Side-chain substitutions in a minibinder against 2-hydroxymuconate tautomerase

The target is 2-hydroxymuconate tautomerase, with the sequence: MPYVHIRVTQEGVSAEQKRALIEGTTELLFQVLNKPPASTFVVIEEVPTDNWGVGGETVTALRERERQTSG

The starting minibinder has the sequence: GDMLIEVEVIDDDGNRVVLSGTARNAAEAAFIAIAIVVVAILILSGEEGEEKARRFLYRYAPERHNRDIVEEVFEEFRRLKAELEEEEEQ

Modelled complex:
Amino acid sequence: MPYVHIRVTQEGVSAEQKRALIEGTTELLFQVLNKPPASTFVVIEEVPTDNWGVGGETVTALRERERQTSG
Amino acid sequence: GDMLIEVEVIDDDGNRVVLSGTARNAAEAAFIAIAIVVVAILILSGEEGEEKARRFLYRYAPERHNRDIVEEVFEEFRRLKAELEEEEEQ
């Protein structure tokens, strides 16, 4: 039974967008791999930008640096 | 400045694929996440289902820019497949 875990930085994804993700992912697995929807688990996790690190920096810090150096 | 996305898929046999991507805003993030799921599923299933996955994504791509994302998804899948084959040759 397929398990799908979707993590996104917490930057404004709405409840409706999350519903669309769950529905779309479930339908994709059904259409492409014949996995019954009742057997598909989809978990969406919103991760605050302070809690997501890339290269030793938080996403919060990366966003601030990008704003100061954009160009 | 893009939103970060990470997708983990575990199939019925316990095989695991983790892929990441970016999106410019929350609306695009939903579509990119589905596109990343497509790539993960194609990696797990091999190339079976590519045509069905393409049709599925085009149904969910009403804007021209989203259709460019679909093309990018299948380019990335082919690139990853080629890298695995080259790794075997070396």
């Amino acid at each position: 039974m397929p398990y799908v875990h979707i993590r996104v930085t917490q930057e404004g994804v709405s409840a409706e967008q999350k519903r669309a993700l769950i529905e779309g992912t479930t339908e994709l697995l059904f259409q492409v791999l014949n996995k019954p929807p009742a057997s598909t688990f989809v978990v969406i996790e919103e991760v605050p930008t302070d809690n997501w690190g890339v290269g030793g920096e938080t996403v919060t810090a990366l966003r601030e640096r990008e704003r100061q150096t954009s160009g | 400045g893009d939103m970060l996305i990470e997708v983990e898929v575990i199939d019925d046999d316990g095989n695991r694929v983790v892929l990441s991507g970016t999106a410019r805003n929350a609306a695009e993030a939903a579509f990119i996440a589905i596109a990343i799921v497509v790539v993960a599923i194609l990696i797990l299933s091999g190339e079976e289902g590519e045509e069905k996955a393409r049709r599925f994504l085009y149904r969910y791509a009403p804007e021209r820019h989203n259709r460019d994302i679909v093309e990018e998804v299948f380019e990335e899948f082919r690139r990853l497949k080629a890298e695995l084959e080259e790794e075997e040759e070396q």

All structures and binding effects here are model predictions, and experiments might show otherwise.

The first step makes the substitutions A26P and G49Y in the binder. Should they be adopted, the target is predicted to be held more tightly. In the first helix, proline keeps alanine's packing on target G12 and V13. In the second helix, glycine only grazes target V32, whereas tyrosine packs on both V32 and L33. Covering this hydrophobic patch is a plausible source of the gain, although proline may contribute. This variant becomes the parent, the design on which further substitutions are made.

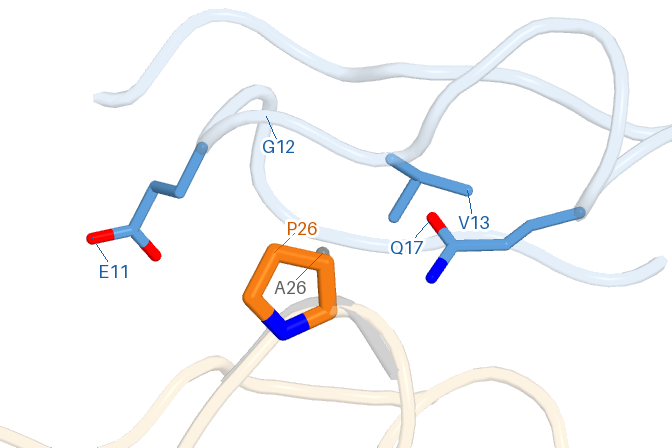
A26P beside target E11, G12, V13 and Q17, with the old side chain gray, the new one orange and target residues blue. The close-ups each come from a single predicted structure, whose polar contacts are dashed; the discussion ignores those that don't recur across predictions.

The variant with L4F and A33L shows a predicted loss of affinity. On the binder's first strand, phenylalanine extends leucine's packing from target T9 and W52 to V54 and V59, while L33 in the first helix adds target I6. However, binder E6, V7 and I41 each lose a packing contact, suggesting that the added bulk disturbs the fit nearby. The parent is kept.

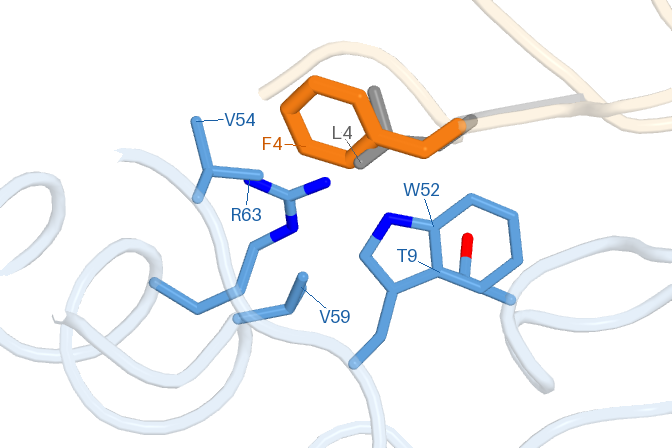
L4F with target T9, W52, V54, V59 and R63.

In terms of binding, M3L with A27T presumably leaves the binder on par with the parent. Leucine on the first strand adds target V8 to the existing contact with E11, and threonine in the first helix hydrogen-bonds to target Q17. These additions bring no evident benefit, and neither substitution is carried forward.

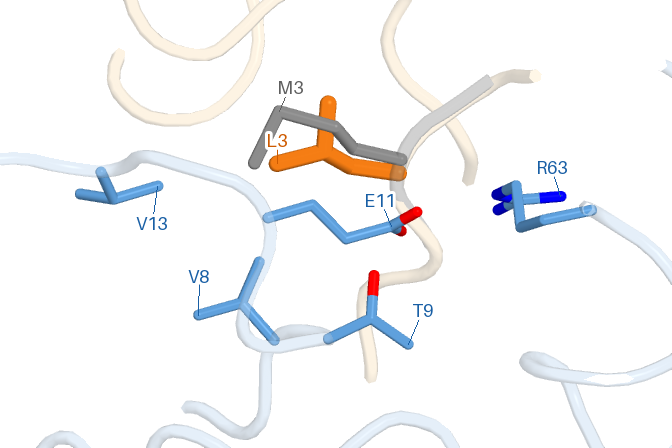
M3L with target V8, T9, E11, V13 and R63.

After G1E, E8I and I41F, modelled binding deteriorates. The terminal glutamate trades a backbone hydrogen bond to target E66 for a salt bridge with R67, and I8 preserves the strand's backbone pairing with target H5. In the first helix, F41 leaves target L28 and V32 and reaches P2, V4 and L29. The ring may fit this hydrophobic site less well than isoleucine, but its effect is not isolated.

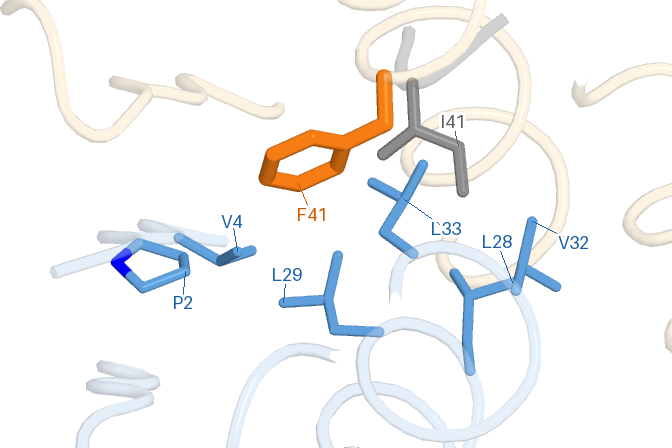
I41F with target P2, V4, L28, L29, V32 and L33.

The combination of M3Q, V7P and A33V is predicted to be strongly affinity-lowering. Binder Q3 exchanges packing on target E11 for a hydrogen bond to the T9 backbone, and V33 adds contact with target I6. Proline at position 7, in the middle of the first strand, largely loses valine's packing on that same I6. Because proline lacks an amide hydrogen and suits β-strands poorly, it is the likeliest cause.

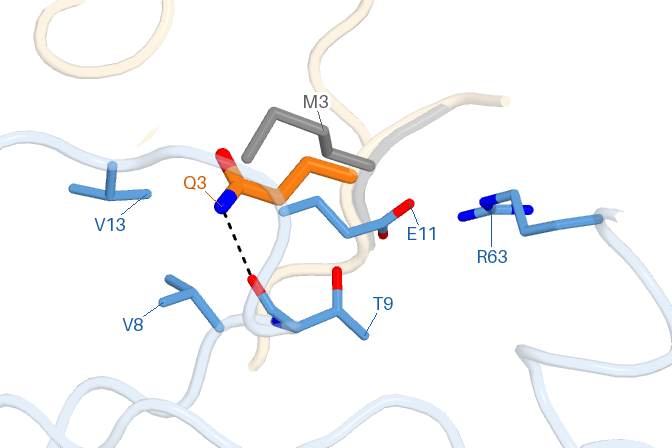
M3Q with target V8, T9, E11, V13 and R63.

Should P26L and A30M be adopted, the target is expected to be held about as tightly as before. Both lie in the first helix, where leucine keeps target V13 but loses G12, and methionine packs on target V13 and Q17. Binder I34 and V37 gain packing while F56 and Y60 lose contacts, so the changes may offset one another. The parent stands.

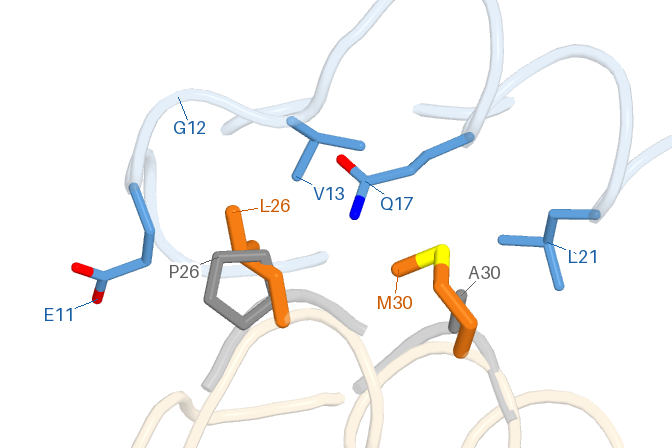
P26L and A30M with target E11, G12, V13, Q17 and L21.

Pairing M3L with D12F gives predicted parity in affinity. Leucine again reaches target V8. In the loop after the first strand, phenylalanine gives up aspartate's salt bridge with target K35 and its hydrogen bond to the M1 backbone. These polar contacts appear dispensable, perhaps because water competes for them at the edge of the interface.

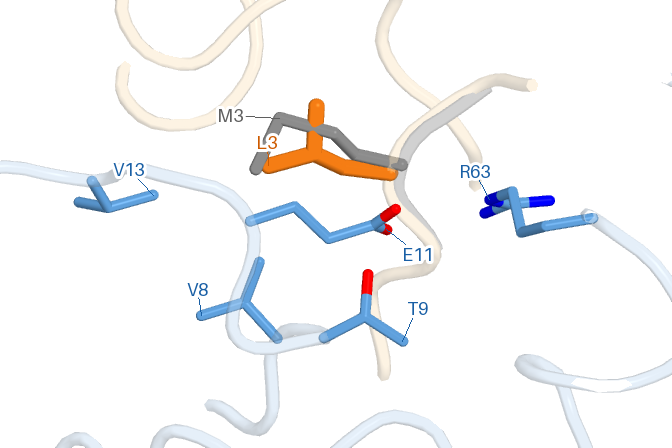
M3L with target V8, T9, E11, V13 and R63.

With G1T and I5A, the binder is presumably far inferior to the parent at binding the target. Threonine loses the terminal hydrogen bond to target E66, and alanine on the first strand is too short to retain isoleucine's packing on target V8. A gap within the paired strands would plausibly cost more than a bond at a chain end, though the two effects are not separated.

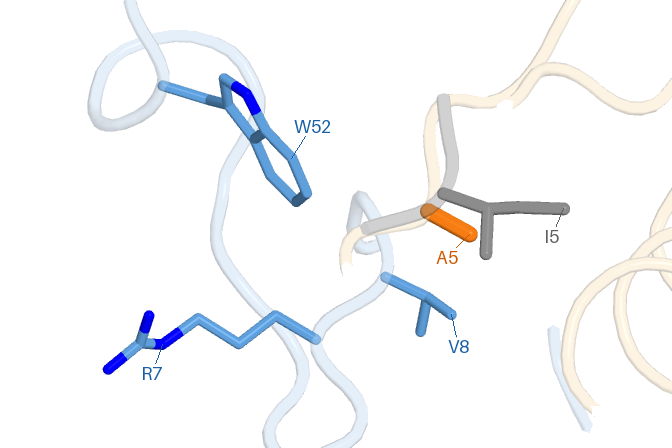
I5A with target R7, V8 and W52.

Following L4K, E8Y and I10W, all on the first strand, predicted binding weakens. Backbone pairing survives at each position. Lysine still packs on target T9 and W52 and adds V59, tyrosine gains a hydrogen bond to target R7, and tryptophan packs on target Y3 as isoleucine does. These contacts do not explain the loss, although a charge in leucine's largely nonpolar surroundings may be unfavorable.

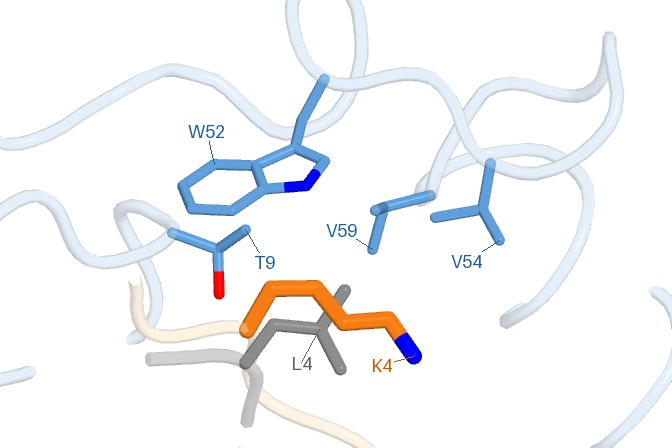
L4K with target T9, W52, V54 and V59.

The variant carrying D2S, E6A and F56L is computed to be strongly affinity-lowering. Serine preserves the backbone hydrogen bond to target R63, but alanine on the first strand removes the salt bridge with target R7. In the second helix, leucine keeps target L28 and Q31 while losing the ring's contacts with G24 and E27. Both the lost charge pair and the reduced cover of the target helix could matter.

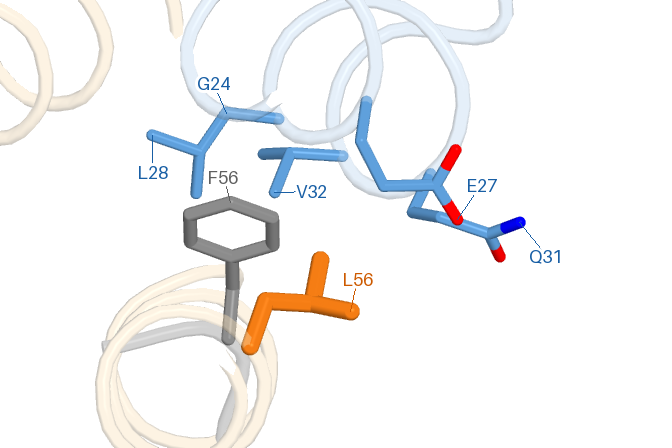
F56L with target G24, E27, L28, Q31 and V32.

Should E6R, I34V and Y60R be adopted, the target is predicted to be held more weakly. Binder R6 puts a positive charge beside target R7, probably replacing attraction with repulsion. In the first helix, the shorter V34 loses packing on target G24. In the second, R60 loses tyrosine's packing on that glycine and its hydrogen bond to the target A20 backbone. Any of these may contribute.

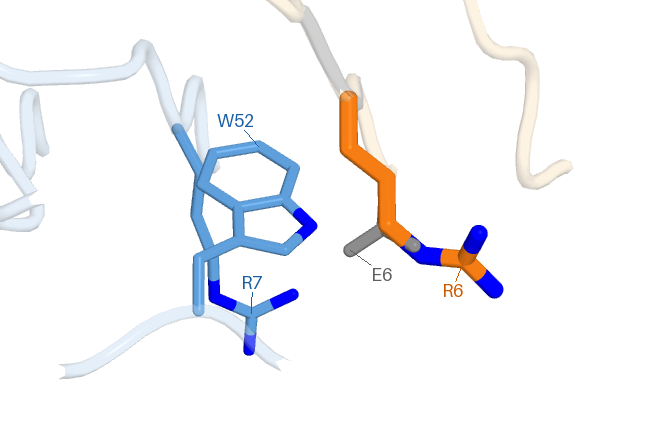
E6R with target R7 and W52.

Introducing D2P, V17R and A30V yields a predicted gain in affinity. Proline keeps the backbone hydrogen bond to target R63 and may stiffen the binder's terminal loop, while position 17, on the second strand, has no persistent target contact before or after. V30 packs on target Q17 and L21, which alanine only brushes, and nearby binder I34 and V37 gain packing on target L21 and T25, respectively. A closer fit between the helices is a reasonable, though unisolated, explanation. This variant becomes the new parent.

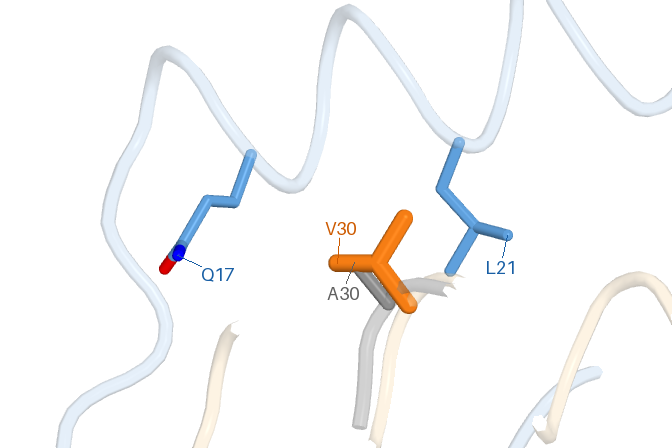
A30V with target Q17 and L21.

For binding the target, G1S with V38A presumably puts the binder level with the parent. The terminal serine adds a hydrogen bond to target R63, and alanine in the first helix still packs on target L28. A small nonpolar side chain seems sufficient at position 38, but the parent is retained.

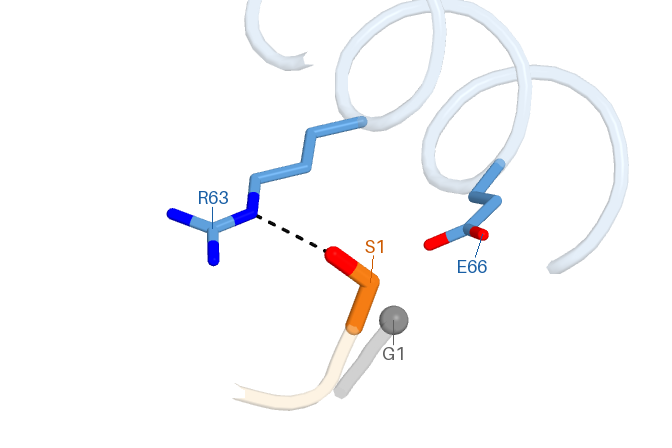
G1S with target R63 and E66.

After M3L and Y60F, modelled binding remains comparable. Leucine once more adds target V8 without evident benefit. In this parent, binder Y60 lies only loosely against target A20 and G24, so there is probably little to lose when phenylalanine drops the hydroxyl and makes no lasting contact.

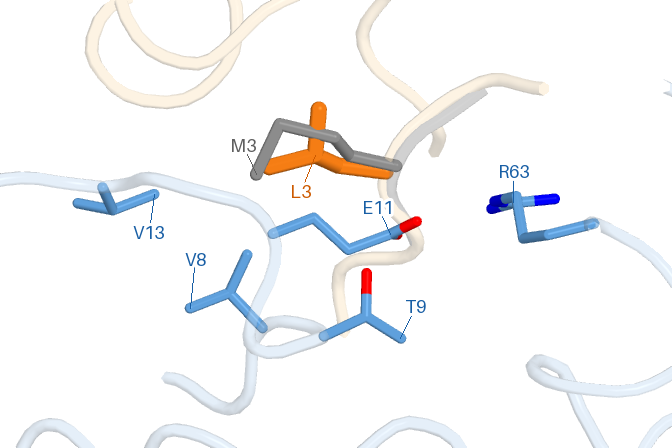
M3L with target V8, T9, E11, V13 and R63.

Together, V38T and Y49G are predicted to be affinity-lowering. Threonine brings a polar group to position 38 and scarcely meets target L28, while the return to glycine removes the ring's packing on target V32 and L33. This agrees with the first step in suggesting that Y49 is useful, although threonine may share the cost.

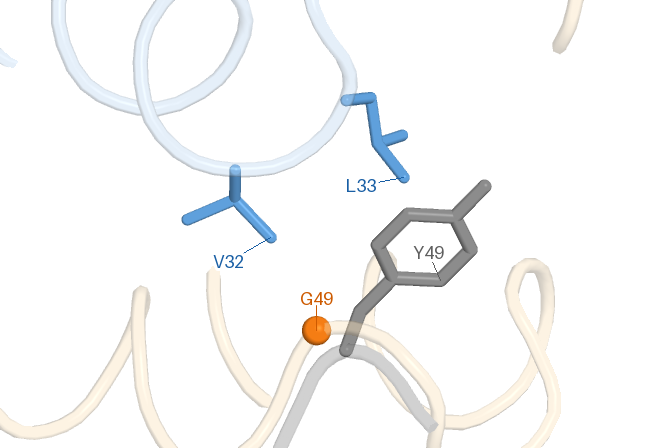
Y49G with target V32 and L33.

Should V37T, K52R and H65G be adopted, the target is expected to be held equally tightly. In the first helix, T37 keeps target L28 but loses T25. In the second, R52 retains packing on target V32 and adds a hydrogen bond to its backbone, which may compensate. Loop position 65 makes no sustained target contact with either residue. The parent is unchanged.

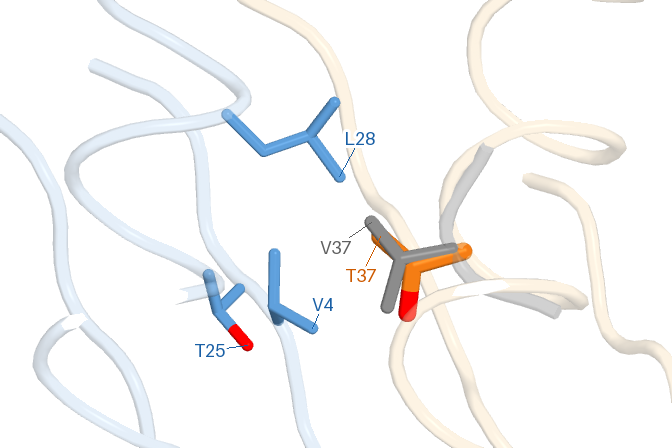
V37T with target V4, T25 and L28.

The pair I5V and I41V brings a predicted loss of affinity. Each substitution removes a single carbon. Binder V5 still packs on target V8, but V41 retains only target L33, losing L28, L29 and V32. The contacts point to an underfilled site at position 41, though looser packing at position 5 cannot be excluded.

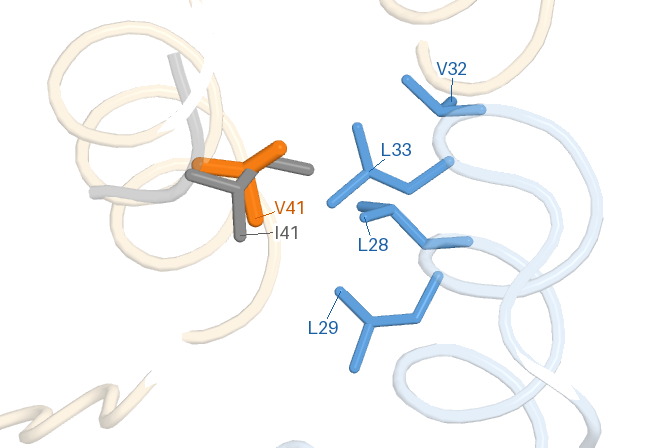
I41V with target L28, L29, V32 and L33.

With G1S, A27D and Y60F, binding is presumably on par with that of the parent. Serine hydrogen-bonds to target R63 while the bond to E66 is lost, aspartate hydrogen-bonds to target Q17, and phenylalanine again has no stable contact. As with A27T, a new polar bond to Q17 comes with no apparent advantage, and the parent is kept.

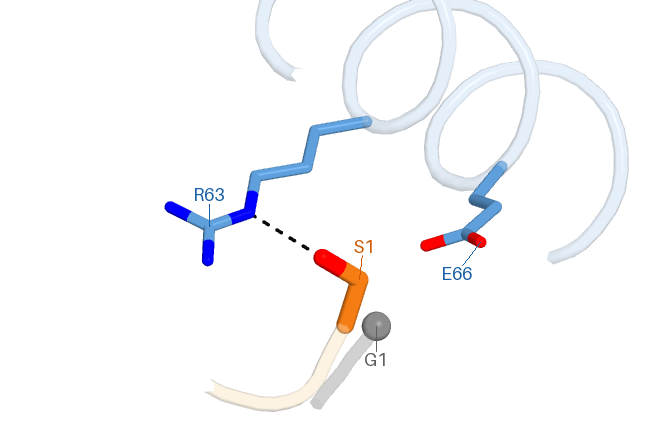
G1S with target R63 and E66.

The best design is therefore the variant from the twelfth step, which carries D2P, V17R, A26P, A30V and G49Y. It is predicted to bind far better than the starting design, with a confidently modelled interface.

Its sequence is: GPMLIEVEVIDDDGNRRVLSGTARNPAEAVFIAIAIVVVAILILSGEEYEEKARRFLYRYAPERHNRDIVEEVFEEFRRLKAELEEEEEQ

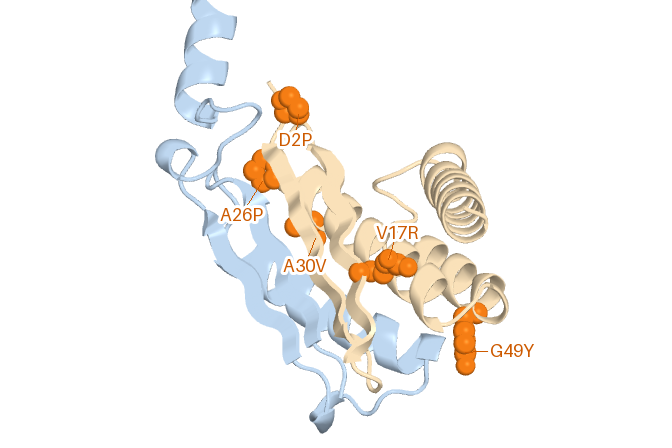
The final complex, with the target pale blue, the binder pale orange and the side chains that differ from the start as orange spheres.

The predictions favor a binder that pairs a strand with target residues Y3 to T9 and covers the neighboring target helix with well-fitted hydrophobic side chains. Along the binder's strand, they favor leucine at position 4 against target T9 and W52, isoleucine at 5 against V8, valine at 7 against I6, and an acidic residue at 6 opposite R7. On the binder's helices, they favor valine at 30 against target Q17 and L21, isoleucine at 34 against L21, G24 and T25, isoleucine at 41 among L28, L29, V32 and L33, and aromatic rings at 49 over V32 and L33 and at 56 over E27, L28 and Q31. Since substitutions always come in groups, these individual preferences remain inferences.

The predictions disfavor variants with proline within the pairing strand, a short side chain at binder position 5, a smaller or bulkier residue at 41, or loss or reversal of the charge facing target R7. Extra hydrogen bonds from binder positions 1, 27 and 52 come with no predicted gain, so the fit of the nonpolar core appears to matter more than added polar contacts at its edge.